# Tuning a helical minibinder against ribose 5-phosphate isomerase B

The starting design is a 70-residue minibinder that lays its first and third helices against ribose 5-phosphate isomerase B from Bacillota. Every structure and effect on binding here comes from computation, not experiment.

Target: MKIALACDHAGFHLKEQLKQYLLDLGHKVEDVGTFSTESCHYPLFSAKAANLVKDGVAQLGIIICATGEGVAIAANKIKGVRAGVGYNNEVARLMREHNDANVITFGALSTTFEEAKERVNIFLNAEFQGGRHALRVQMSKDVEK

Starting design: GARRDRQINEAIYLVARYIAEGDLPKLDRAINRLDRLVREADGDNDADLVDHAREVIRLSRHRLRELQAQ

Backbone model:
Amino acid sequence: MKIALACDHAGFHLKEQLKQYLLDLGHKVEDVGTFSTESCHYPLFSAKAANLVKDGVAQLGIIICATGEGVAIAANKIKGVRAGVGYNNEVARLMREHNDANVITFGALSTTFEEAKERVNIFLNAEFQGGRHALRVQMSKDVEK
Amino acid sequence: GARRDRQINEAIYLVARYIAEGDLPKLDRAINRLDRLVREADGDNDADLVDHAREVIRLSRHRLRELQAQ
């Protein structure tokens, strides 16, 4: 599948490791930056990746900053995007299965590559369960104005 | 000045890199180098970068202690 990738400067190394992992698995990647270690402002890159997901160019997105929180907040400003912070394996699964999340975020200062790799694998392979969860997802969409 | 700002940026990158790699001895050394650079910073340095570096030091030391306890 095609996956949108973004990060700020703190996430750059982890983003590059995850990019290579995804390419090795045969996924297509749309990497919107950042592309260096120089300080930058995460909302720009988060929004770029989120828009690729909103527009159907990418099926899912992965966005990294220092804590993962700011990029999730920024991504959630894009209508149709549901971003969750992947702080452990269980939430990486549940955000897909229960919440139909289409973007996962990581904090570079709290996440090793091995942890992120495992959570990305879980996130990509889990599917929205629908059923009783569909109503709550729709209600979340409806609060967007 | 500009040279110290570049050194701070490089040290932040190394801190994040060694967290990602799980290399705890290198992470510890990178945090200490960043701390030294921040303590030596002055009015000729980017104030926002220096403030960010202080946050990186605090968060990464917390993470180092967590990883050491595993």

On helix 1, binder Tyr13 and Arg17 lean against target His13, while Ala20 makes a backbone-to-backbone hydrogen bond with target Phe113. Binder Ile19, Val56 and Leu59 gather around target Leu109, in a loop. From helix 3, His52 hydrogen-bonds to target His9, and Arg63 bonds to the backbone of target Ser110 and forms a salt bridge with target Glu115.

Each round is compared with the baseline, the best design so far, and only swaps that improve on it are kept. Residues belong to the binder unless marked as the target's.

## The end of helix 1 and its helix 3 partners

Round 1 tries p.Glu21Asn, and the predicted effect is neutral. Glu21 only grazes target His13 and Gln17, whereas asparagine hydrogen-bonds to both. Such bonds may do little more than replace those made with water.

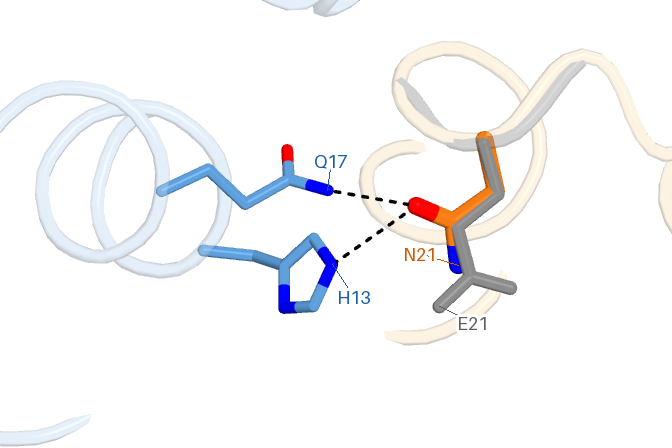
The p.Glu21Asn swap beside target His13 and Gln17, with the old side chain gray, the new one orange and target residues blue. Each close-up shows one of several predicted models, with close polar atoms joined by dashes; the discussion ignores those that don't recur across predictions.

Round 2, p.Asn9Ser/p.Val15Phe/p.Glu21Leu/p.Leu59Thr, gives a large predicted loss. The three original helix 1 residues touch the target lightly, while Leu59 rests against target Leu109. Threonine could weaken that hydrophobic contact, but the variant cannot be placed reliably, and no swap can be singled out.

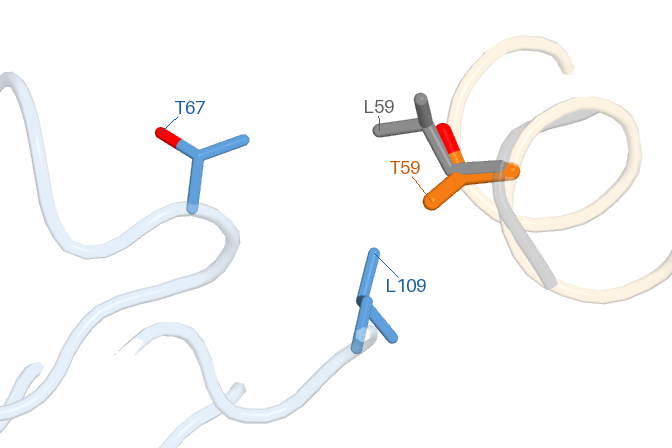
The p.Leu59Thr swap near target Thr67 and Leu109, with the variant overlaid on the baseline pose.

In round 3, p.Ala20Thr is expected to reduce affinity sharply. Alanine's backbone bonds to that of target Phe113, and with threonine no dependable binding mode emerges. At such close range, a side chain that branches at its first carbon may not fit.

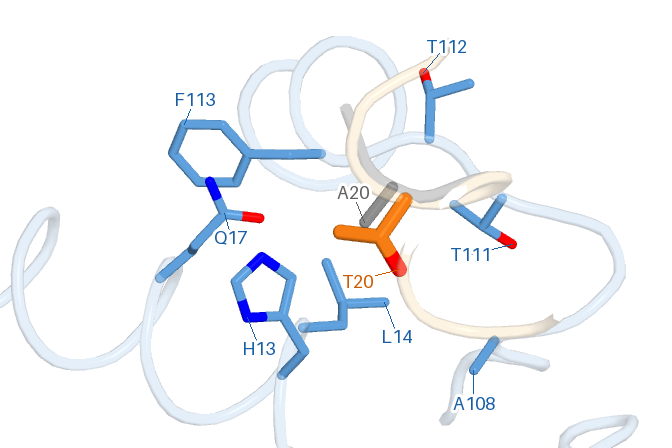
The p.Ala20Thr swap among target Leu14, Ala108, Thr111 and Phe113.

Round 4 pairs p.Arg17Asn/p.Arg63Val, and the predicted effect is strongly negative. The arginines reach target His13, Ser110 and Glu115. Shorter, uncharged replacements would forfeit the salt bridge and probably some packing, though their placement is uncertain.

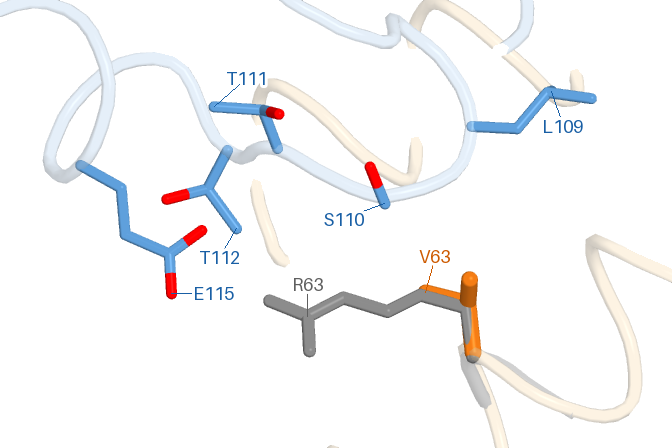
The p.Arg63Val swap near target Ser110 and Glu115, overlaid on the baseline pose.

With p.Tyr13Ser/p.Glu21Ile, round 5 is expected to yield a weaker binder. Serine keeps the hydrogen bond to target His13 and the contact with target Thr37, but lacks the ring's packing against the histidine. Ile21 merely brushes target Gln17. Either swap could be responsible.

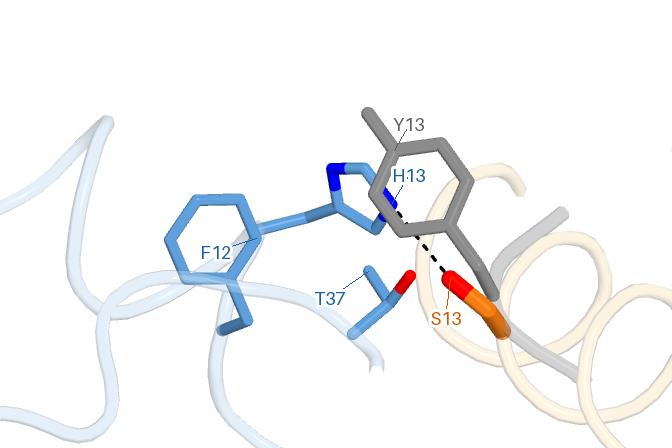
The p.Tyr13Ser swap beside target Phe12, His13 and Thr37.

Round 6 brings p.Ala20Asn/p.His52Tyr, a predicted gain that becomes the baseline. Asn20 retains the backbone bond to target Phe113, packs against target Leu14 and adds hydrogen bonds to the backbone of target Ala108 and Thr111. Tyr52 gives up the bond to target His9 for glancing contacts. An amide suits exposed loop backbone, so Asn20 is the likelier contributor, although it is not tested alone.

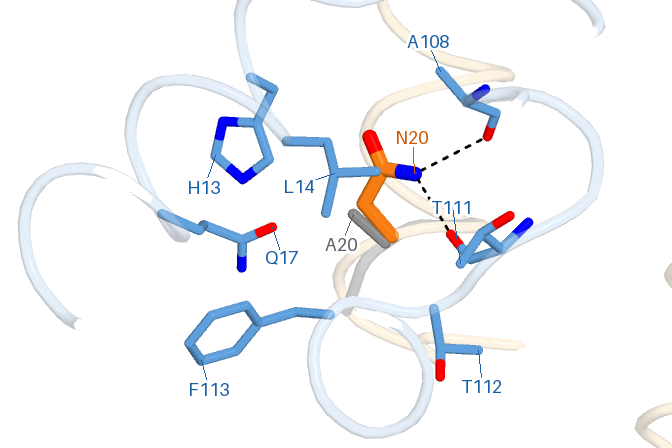
The p.Ala20Asn swap among target Leu14, Ala108, Thr111 and Phe113.

## Around target Leu109 and Ser110

For round 7, p.Val15Phe/p.Glu55Ala, the predicted effect is strongly negative. Val15 on helix 1 just reaches target Leu109, and Glu55 on helix 3 has no lasting target contact. The variant finds no convincing orientation, so contacts do not explain the result.

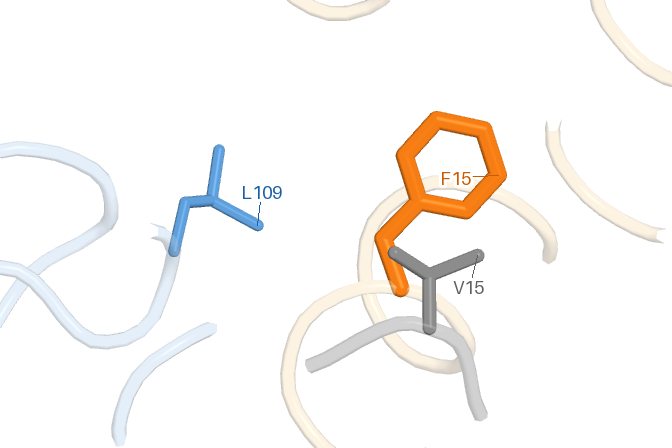
The p.Val15Phe swap next to target Leu109.

Round 8 tries p.Ala2Pro/p.Val15Phe and is expected to give a much weaker binder. Ala2 has no stable partner on the target, and the complex is again poorly defined. The shared phenylalanine suggests that this baseline has trouble accommodating a ring at position 15.

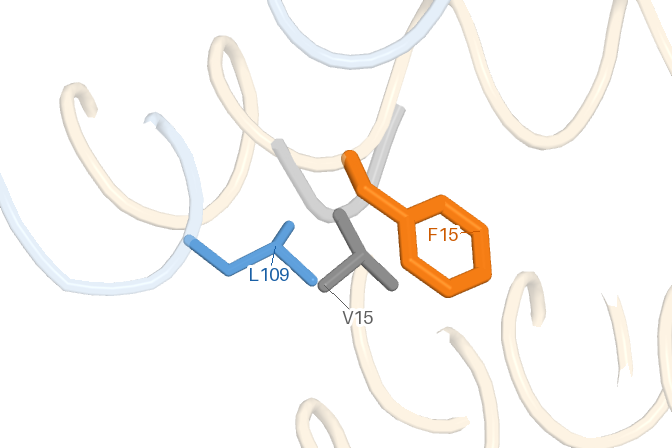
Target Leu109 with the binder's p.Val15Phe swap.

In round 9, p.Arg63Ser/p.Leu67Gln produces a large predicted loss. In the baseline, Arg63 holds target Ser110 and Glu115, and Leu67 lies against target Thr112. Neither replacement keeps hold of the target, which probably loosens this end of helix 3. Elsewhere, Tyr13 gains contact with target Phe12, while Glu21 loses a hydrogen bond that the baseline makes to target His13.

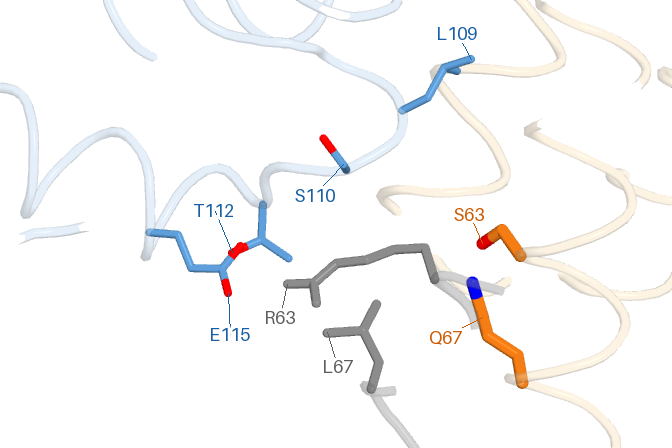
The p.Arg63Ser/p.Leu67Gln swaps near target Ser110, Thr112 and Glu115.

Round 10 combines p.Arg3Glu/p.Val15Phe/p.Leu27Ala/p.Glu55Ala and is expected to enhance affinity, so all four carry forward. Phe15 now packs against target Leu109, Ile19 shifts from that leucine to target Ser110, and Arg63 comes near the like-charged target Arg119. Positions 3, 27 and 55 make no persistent target contact before or after.

Only p.Arg3Glu and p.Leu27Ala separate this variant from round 7. One plausible reading is that trimming Leu27 on helix 2 makes room within the binder for the ring. A swap's value can depend on residues outside the interface.

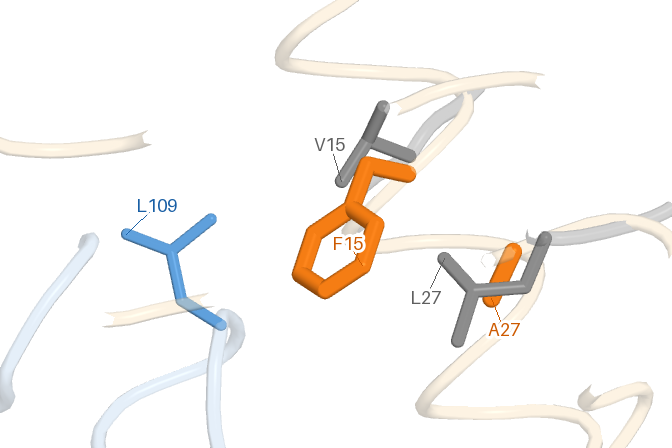
The p.Val15Phe/p.Leu27Ala swaps with target Leu109.

## Along the target backbone from Ala108 to Phe113

Round 11 tests p.Ile19Gln, and the predicted effect is negative. Isoleucine rests on target Ser110; glutamine keeps that contact, adds target Leu109 and hydrogen-bonds to the backbone of target Ala108 and Thr111. However, Asn20 loses those same bonds and its packing against target Leu14, turning to target Gln17, Thr112 and Phe113. The neighboring amides appear to compete for one site.

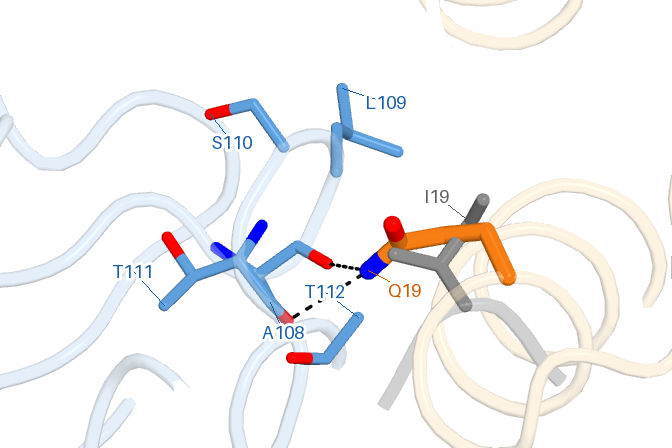
The p.Ile19Gln swap along target Ala108 through Thr112.

Round 12, p.Ala16Leu/p.Arg17Glu/p.Asn20Ser/p.Leu59Gly, is expected to reduce affinity greatly. Baseline Ala16 sits against target Ala108, Arg17 lies on target His13 and Leu59 skims target Thr67. No trustworthy pose results, but leucine might crowd the loop, serine may fall short of Asn20's partners, and glycine can destabilize a helix.

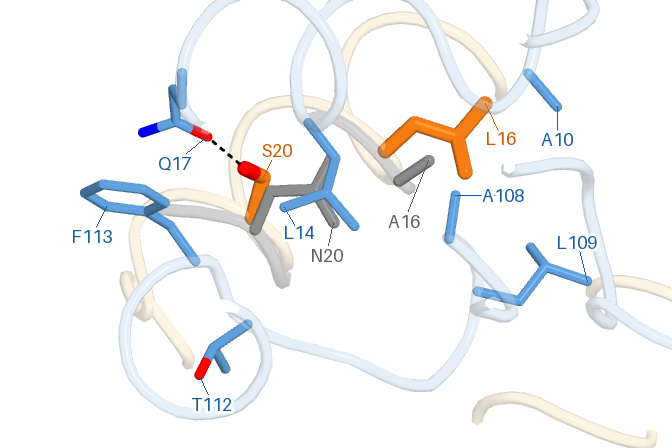
The p.Ala16Leu/p.Asn20Ser swaps near target Leu14, Ala108 and Phe113.

With p.Ala16Trp/p.Asn20Gln/p.Ser60Met/p.Arg63Lys, round 13 shows a large predicted loss. Side chains grow at positions 16 and 20, against the target loop, and at 60, which lightly touches target Leu109. Lysine keeps Arg63's charge but not its hydrogen-bonding geometry. Crowding is plausible, though the new contacts are unresolved.

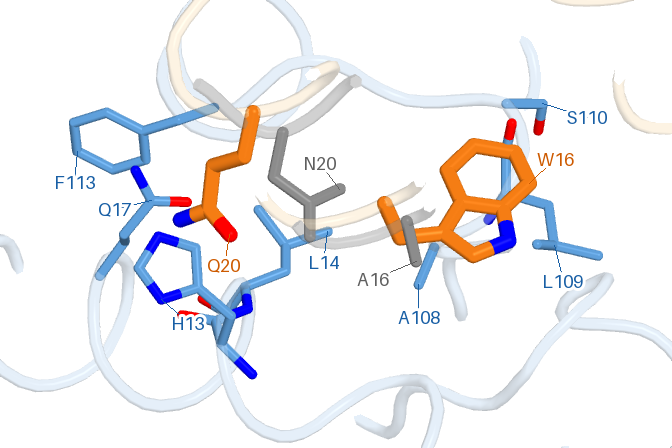
The p.Ala16Trp/p.Asn20Gln swaps near target Leu14, Ala108 and Phe113, overlaid on the baseline pose.

In round 14, p.Ala16Asp/p.Asn20Thr/p.Glu21Tyr/p.Leu67Gln is expected to make a far weaker binder. The swaps replace residues contacting the target's loop and its His13, and leave no reliable arrangement. Threonine at 20 recalls round 3, and burying aspartate against target Ala108 could add to the cost.

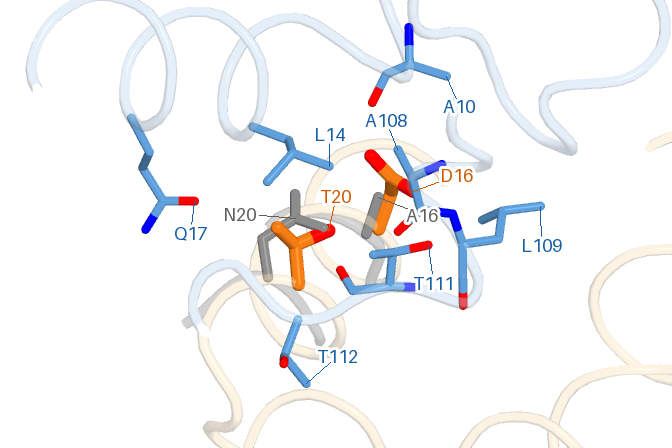
The p.Ala16Asp/p.Asn20Thr swaps near target Leu14, Ala108 and Thr111, overlaid on the baseline pose.

## Helix 1 and the loop that follows

Round 15 tries p.Gly22Asn; the predicted effect is positive, and the swap joins the baseline. Glycine, in the loop after helix 1, has no steady partner, whereas asparagine settles against target Thr112. Ala16 also picks up target Leu109. The benefit seems to come from extending the interface along the target loop.

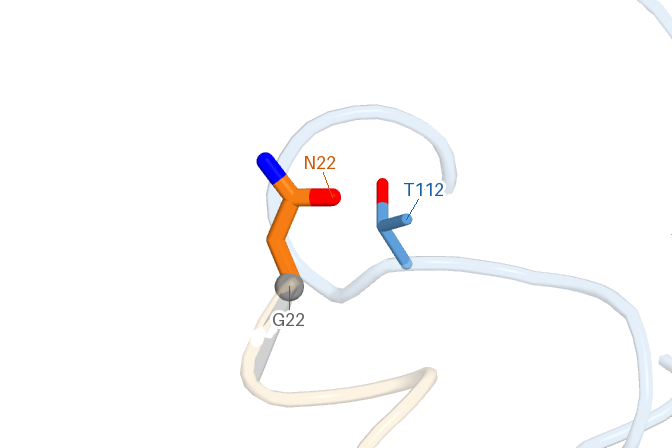
The p.Gly22Asn swap beside target Thr112.

Round 16 makes p.Glu3Arg/p.Phe15Val/p.Asn20Ala/p.Arg29Glu, for a large predicted loss. Val15 scarcely reaches target Leu109. Ala20 keeps target Leu14 and Phe113 but cannot supply the side-chain bonds to target Ala108 and Thr111. Ile19 slips from target Ser110 and Thr111 back to target Leu109, which Ala16 releases. Positions 3 and 29 remain without stable target contacts, so the swaps at 15 and 20 are the likelier causes.

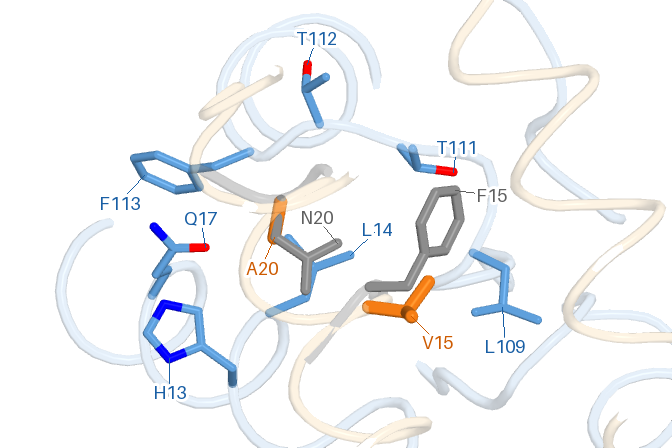
The p.Phe15Val/p.Asn20Ala swaps near target Leu14, Leu109, Thr111 and Phe113.

For round 17, p.Tyr13Arg/p.Ile19Val/p.Leu67Ile/p.Gln70Lys, the predicted effect is strongly negative. Arg13 keeps target Thr37 but loses target His13, and Val19 keeps target Ser110 but loses target Thr111. Ile67 no longer holds target Thr112, Ala16 loses target Leu109, and position 70 stays unengaged. Several small packing losses may add up, even where swaps look conservative.

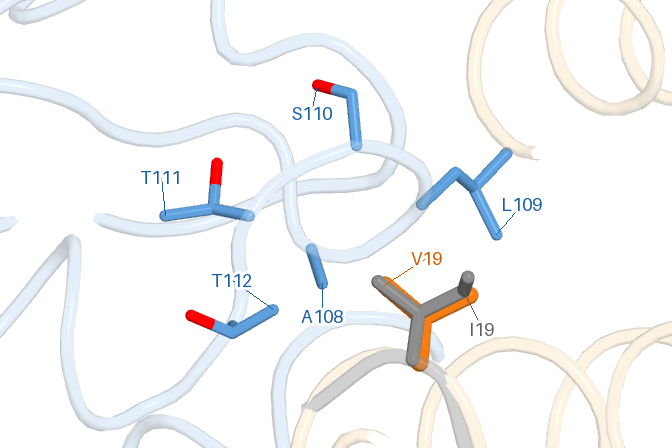
The p.Ile19Val swap along target Ala108 through Thr112.

## What this target wants from a binder

The best design is that of round 15, carrying p.Arg3Glu/p.Val15Phe/p.Ala20Asn/p.Gly22Asn/p.Leu27Ala/p.His52Tyr/p.Glu55Ala. Its interface is modelled with confidence, and it is expected to be a much stronger binder than the start.

Final design: GAERDRQINEAIYLFARYINENDLPKADRAINRLDRLVREADGDNDADLVDYARAVIRLSRHRLRELQAQ

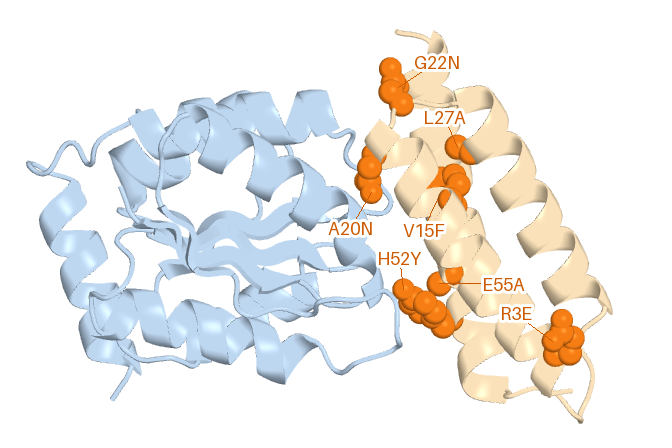
The final complex, with the target pale blue, the binder pale orange and side chains that differ from the start as orange spheres.

The predictions favor a close fit along target Ala108 through Phe113. At its center is asparagine at binder position 20, bonding to target backbone, flanked by a small Ala16 and a hydrophobic Ile19. Asn22 and Leu67 cover target Thr112. Val56 and Phe15 cover target Leu109, though the ring is favored only in a combination that includes Glu3 and Ala27.

On either side, the predictions favor keeping aromatic Tyr13 and long Arg17 against target His13, and Arg63 spanning target Ser110 and Glu115. Position 21 accepts glutamate or asparagine, at least in the starting design.

They disfavor threonine at 20 and a competing amide at 19. On the less direct evidence of combined swaps, they also argue against bulk or charge at 16 and against replacing Arg63 or Leu67.